The target was phosphopantetheine adenylyltransferase from Oceanospirillales: MTTIVYPGTFDPITNGHIDLIERAAPLFERLLVAVAASPRKRPALSLDQRVTLASEVLSGIPNVEVIGFDGLTTDFLIEQEARVLLRGLRSSADFDYELQLAQINRIQLPGTESLFMAPAPENACISSTIVREIARLHGDVSRLVPAAVAQALSVRFADEAAERGE

The starting design was an 89-residue minibinder: MILDEILAVARALRSGPPPASPAERERQRREHLEIFRRVRRSEPAAIRNAVAILAFVTADGEAVLAIVRLTPDGRGVEADVYDRDGSRR

In silico complex, binder last:
């Protein structure tokens, strides 16, 4: 059974990620959404929240699983007996970065292949960073993420505002 | 089965030799990016409809992109291969 692994921080999972997963899932026997702890990035949502939200919004896709991990993506690949990574491409800048990662991953774990897919054009602008920025400013993200994700971000940034006072 | 066919394309196109120096990796990265940008400008549907885009380096050290699409019946894949000079013959 060949597993393709889609790694990322998913802070949060967005409609862009979901579009890519929905298009990829029918092509593969098993698609594993690997949620990286990414402590140095200081995610807005905890690892458990990100895994729970991703699992909820992807629950309708039978061959998709969501697993959290900490540490190197290549160590996770070894643990899962996987050698194929799925990566999304929103822009030329993304591809530049993704090519660098693909070279590094192949060095770290020989035999690793990276498959790139572009999102639908209407979702190309959606990134977790933009979503978090809008949500932190109390903007409406309902067109960019599923309702459960929008709610989680609203709570998260309401708590942040309360902590600062006023 | 589709993943197995995509991986077969990867194996068929993969260069044999060796890990590139940092400078060679940077050059290859820039070449891959340039190919991607050209295809995106001239054949945007190829990027949009791809089920996989694969980045390779030939035995001669040249960057190549394979853009993989489903066959019309959806039962297999076909790959269009691009280098810095355009599509391969």
């Amino acid at each position: 059974m060949t597993t393709i692994v889609y790694p990322g921080t998913f802070d949060p999972i967005t409609n862009g990620h979901i579009d890519l997963i929905e298009r990829a899932a029918p092509l593969f026997e098993r698609l594993l959404v690997a949620v990286a702890a990414s402590p140095r990035k200081r995610p807005a949502l905890s690892l458990d929240q990100r895994v729970t939200l991703a699992s909820e919004v992807l629950s309708g896709i039978p061959n998709v699983e969501v697993i959290g991990f900490d540490g190197l993506t290549t160590d996770f690949l070894i643990e899962q007996e996987a050698r194929v990574l799925l990566r999304g491409l929103r822009s030329s800048a993304d591809f530049d970065y993704e090519l660098q990662l693909a070279q590094i991953n192949r060095i770290q774990l020989p035999g690793t292949e990276s498959l790139f897919m572009a999102p639908a054009p209407e979702n190309a602008c959606i990134s977790s960073t933009i979503v978090r920025e809008i949500a932190r400013l109390h903007g409406d993200v309902s067109r960019l993420v599923p309702a459960a994700v929008a709610q989680a971000l609203s709570v998260r940034f309401a708590d942040e505002a309360a902590e600062r006072g006023e | 089965m589709i993943l197995d066919e995509i991986l077969a394309v990867a194996r068929a196109l993969r260069s044999g030799p060796p890990p590139a120096s940092p400078a060679e990796r940077e050059r290859q990265r820039r070449e891959h990016l340039e190919i991607f940008r050209r295809v995106r400008r001239s054949e945007p549907a190829a990027i949009r409809n791809a089920v996989a885009i694969l980045a390779f380096v030939t035995a001669d050290g040249e960057a190549v992109l394979a853009i993989v699409r489903l066959t019309p019946d959806g039962r297999g894949v076909e790959a269009d291969v691009y280098d810095r000079d355009g599509s391969r013959r």

The site combined a helical stretch of the target, from S92 to I107, with strand residues such as V84, L115 and F116 and the nearby L27 and F28. The binder's second helix lay against the helical stretch, its first strand paired with target F116, and its first helix covered target F28, V84 and L115. All structures and outcomes described here were computed, and none was measured. Each variant was made from the parent sequence, meaning the best design up to that point, and was compared with it.

Substituting H32->Y in the binder's second helix was predicted to destabilize the complex. Both side chains rested against target L99, so the larger ring found no new partner. The starting design remained the parent sequence.

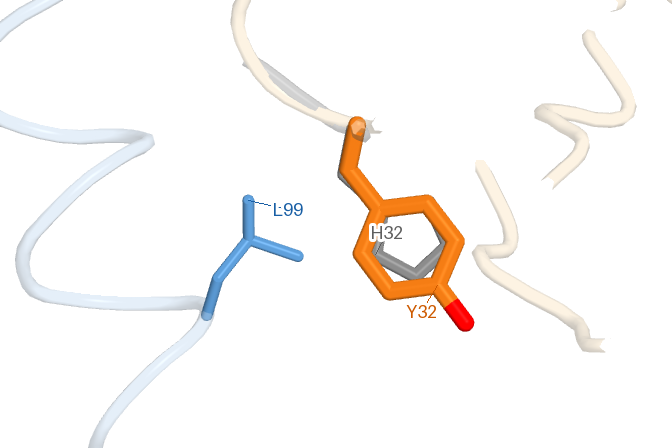
H32->Y beside target L99, with the old side chain in gray, the new one in orange and target residues in blue. Here and below, any dashes link polar atoms that lie close in one sampled model; the text counts only contacts that most of the models share.

With F36->Y, R40->Y and L70->E together, predicted affinity decreased sharply. In the second helix, Y36 kept the phenylalanine's contacts with target L89 and F95 and added S92, while Y40 gave up the arginine's faint contact with target R90 to S92. In the second strand, E70 lost the leucine's packing against target L27. Placing a hydroxyl and a charge beside nonpolar surfaces may have been costly, but the effects could not be separated.

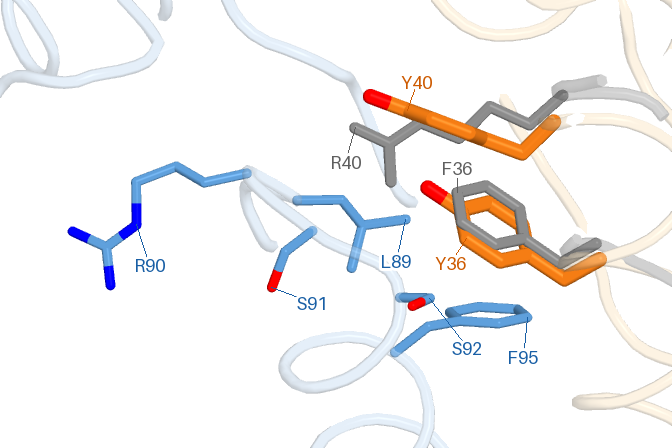
F36->Y and R40->Y near target L89, R90, S91, S92 and F95.

R29->Y, also in the second helix, was predicted to destabilize the complex severely. The arginine had formed a salt bridge with target D96 while lying along L99 and Q100. Tyrosine offers neither that charge nor that flexibility, and the variant could not be placed reliably on the target.

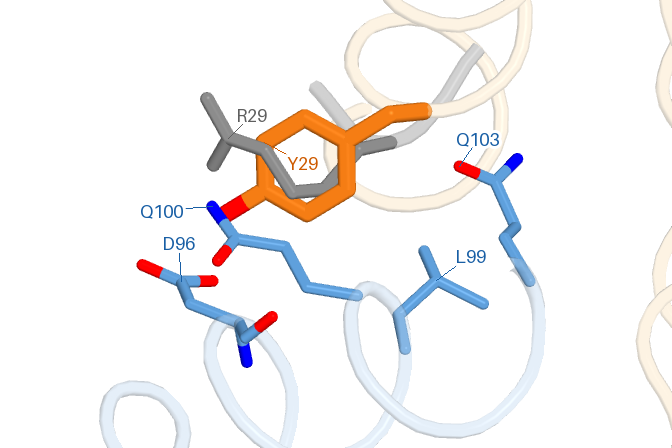
R29->Y with target D96, L99, Q100 and Q103.

H32->F lowered predicted affinity. Like tyrosine, phenylalanine only preserved the contact with target L99, so the tyrosine's hydroxyl was unlikely to have been the whole problem. The smaller, more polar histidine seemed to suit this position better, although the contacts did not show why.

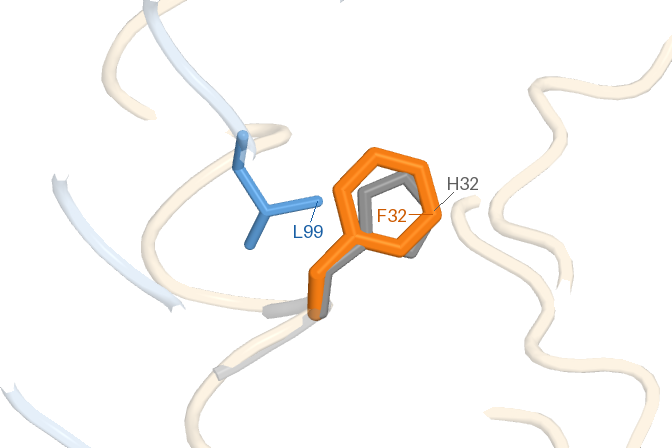
H32->F next to target L99.

Combining R29->M, R37->K and I53->A brought a large decrease in predicted affinity, and no dependable binding arrangement emerged. In the parent sequence, R29 had paired with target D96, R37 had touched target S92, and I53 had joined the first strand to target F116 through a backbone hydrogen bond. Alanine can still make such a bond, but it favors strands less than isoleucine does.

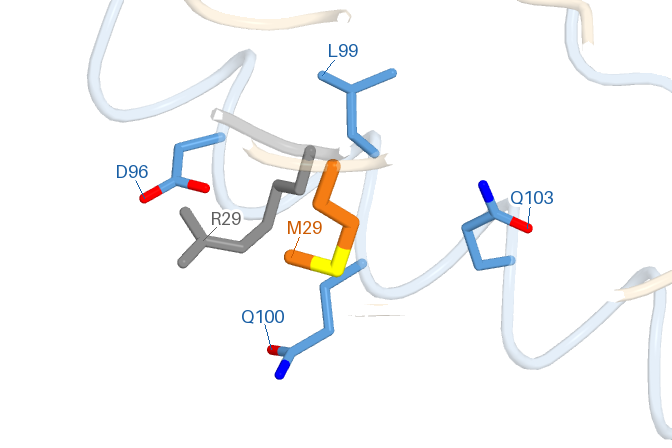
R29->M, one of this variant's substitutions, with target D96, L99, Q100 and Q103.

On its own, R29->M was also predicted to weaken the complex greatly. Methionine lay along target L99, Q100 and Q103, but the salt bridge to D96 disappeared, as did the backbone hydrogen bond between binder R25 and target Q103. A long, flexible side chain was apparently not enough without arginine's charged, hydrogen-bonding tip.

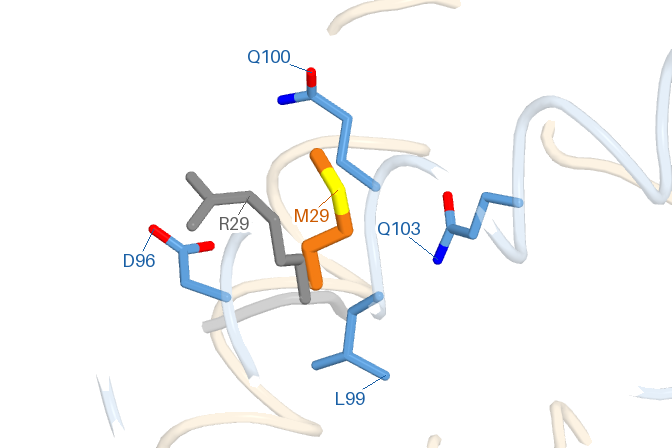
R29->M alone among target D96, L99, Q100 and Q103.

The variant carrying L3->M, R14->E and R40->K fell far below the parent sequence in predicted affinity. In the first helix, M3 kept the contacts with target T2 and F28, and added packing on V84 and a backbone hydrogen bond with L27. K40 stayed as peripheral as the arginine had been. Reversing the charge at loop position 14 removed the salt bridge with target E113, a plausible cause that was not tested separately.

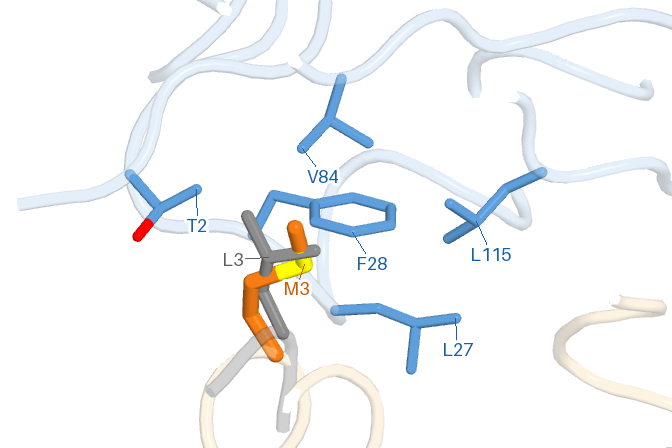
L3->M with target T2, L27, F28, V84 and L115.

R25->A, R48->Y and N49->D together were predicted to stabilize the complex. In the second helix, A25 gave up the arginine's packing on target Q103 and I107 but kept the backbone hydrogen bond to Q103. In the third helix, Y48 extended the contact with target P121 to A118, a nonpolar patch suited to a ring. Neither residue at position 49 touched the target steadily. No single substitution could be credited, and all three entered the new parent sequence.

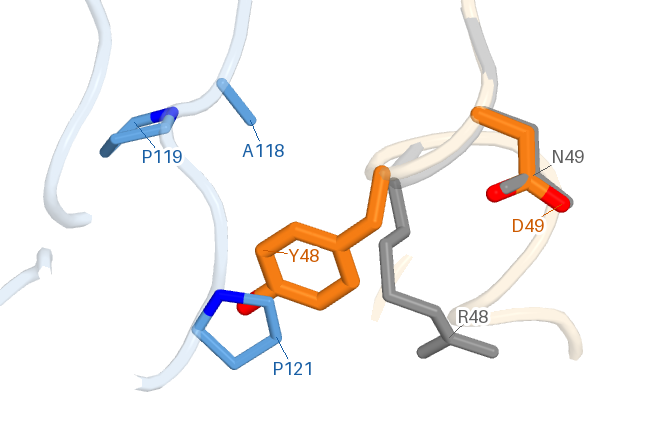
R48->Y and N49->D near target A118, P119 and P121.

Predicted affinity dropped steeply with I6->P, R14->T and I53->P, and the binder's placement became uncertain. I6 had packed against target L115, R14 had paired with target E113 despite lying near the like-charged R106, and I53 had both packed against and hydrogen-bonded to target F116. Threonine cannot form a salt bridge, and proline lacks an amide hydrogen, so it could have disrupted both the first helix and the strand pairing.

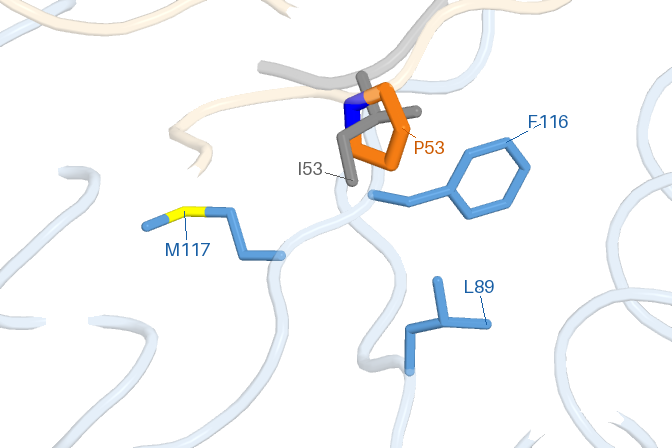
I53->P beside target L89, F116 and M117.

L33->R in the second helix was predicted to destabilize the complex. Leucine had touched target S92, F95 and D96, whereas arginine engaged only D96, forming a salt bridge. Nearby, a hydrogen bond to target S92 passed from binder R40 to R37. The new charge pair apparently did not repay the lost packing on target F95.

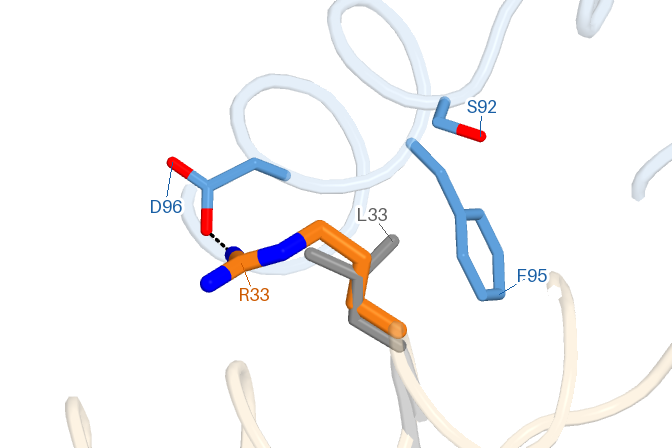
L33->R with target S92, F95 and D96.

Predicted affinity also decreased with I53->L. Leucine retained both the backbone hydrogen bond and the packing with target F116, so the contacts offered no explanation. Isoleucine's beta-branched side chain may have supported the strand better.

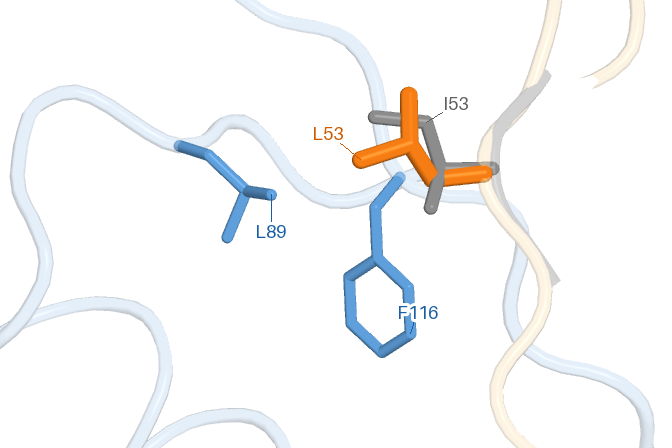
I53->L next to target L89 and F116.

H32->F, R37->E and I47->F jointly reduced predicted affinity. F32 reached target F95 as well as L99, E37 added a hydrogen bond to target S92, and F47 in the third helix settled against target A118, which isoleucine had only grazed. Elsewhere, binder R29 lost contact with target L99, binder A52 with L115, and binder R40 its hydrogen bond to S92. The local gains may therefore have disturbed the wider fit.

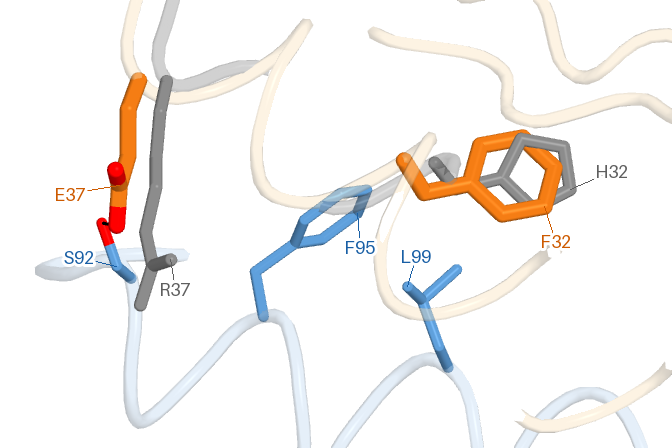
H32->F and R37->E with target S92, F95 and L99.

F56->L, in the first strand, increased predicted affinity and was carried into the parent sequence. Phenylalanine had made no lasting contact with the target, and leucine only brushed target E113. So slight a contact hardly explained the gain, which may instead have come from the binder's internal packing.

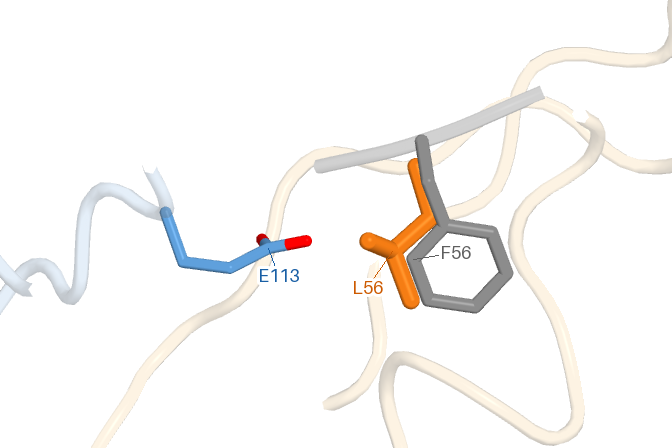
F56->L near target E113.

L33->F left predicted affinity essentially unchanged and was not adopted. In this parent sequence, leucine touched target F95, D96 and L99. Phenylalanine touched S92 and D96 instead, while binder R37 lost its contact with S92. Since this variant also lost the F95 contact, the earlier arginine may have suffered from its charge rather than from lost packing alone.

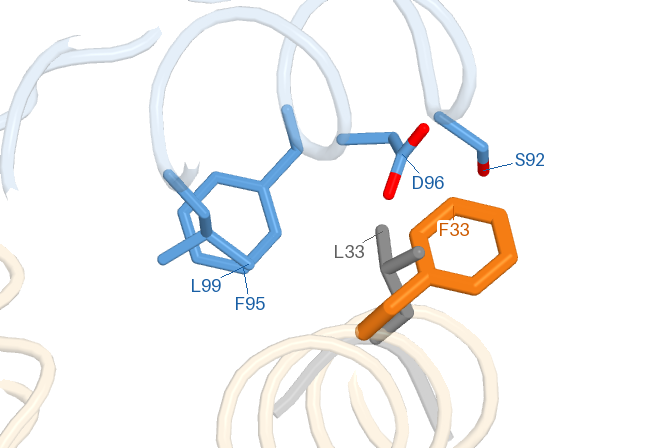
L33->F among target S92, F95, D96 and L99.

Y48->E was likewise predicted to be about neutral, and tyrosine stayed. Glutamate kept the contact with target P121 but lost the packing on A118 and a backbone hydrogen bond to target R23. Those interactions evidently contributed little, which argued against attributing the earlier gain to the tyrosine ring.

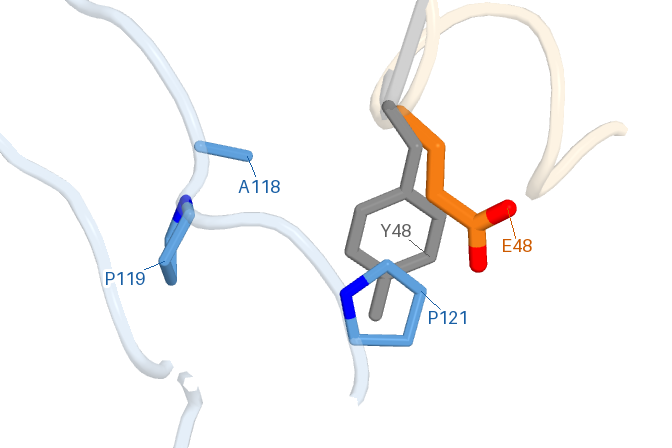
Y48->E near target A118, P119 and P121.

R29->I, F36->Q and L70->Y were together predicted to destabilize the complex strongly, leaving no trustworthy placement. In this parent sequence, R29 lay along target L99, Q100 and Q103 and hydrogen-bonded to Q103, a bond that isoleucine's side chain cannot make. F36 had covered target L89, S92 and F95, and L70 had met target L27. Polar glutamine and bulky tyrosine may have suited those largely nonpolar sites poorly, but their shares of the loss remained unknown.

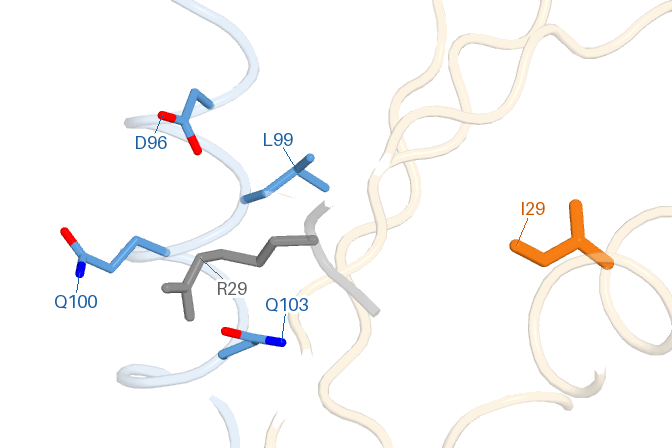
R29->I with target D96, L99, Q100 and Q103, with the variant superimposed on the parent sequence's pose.

The best design overall carried R25->A, R48->Y, N49->D and F56->L. Its predicted affinity was far higher than that of the starting design, and its interface was modelled with confidence.

Its sequence was: MILDEILAVARALRSGPPPASPAEAERQRREHLEIFRRVRRSEPAAIYDAVAILALVTADGEAVLAIVRLTPDGRGVEADVYDRDGSRR

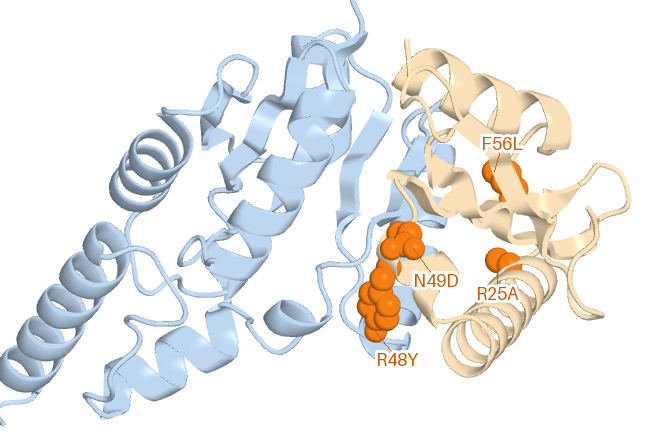
The final complex, with the target in pale blue, the binder in pale orange and the side chains that differ from the start as orange spheres.

Against this target, the predictions favored arginine at binder position 29 most clearly, with its stem along target L99 and Q100 and its tip able to reach D96 or Q103. Along the same helix they favored histidine over larger rings at 32, and leucine or phenylalanine over arginine at 33. The first strand did best with isoleucine at 53, paired with target F116, and leucine at 56. Position 48 accepted tyrosine or glutamate.

Binder F36 against target L89 and F95, L70 against target L27, and R14 against target E113 also appeared worth keeping, although they were only changed in combination. Further nonpolar contacts came from binder I2, L3, I6, L7, V51, A52 and L54, over target L27, F28, V84 and L115. The predictions argued against replacing R29 with a nonpolar or aromatic residue and, less directly, against prolines in the contacting helix or strand and polar groups on the hydrophobic patches. Added contacts alone were a poor guide to predicted affinity.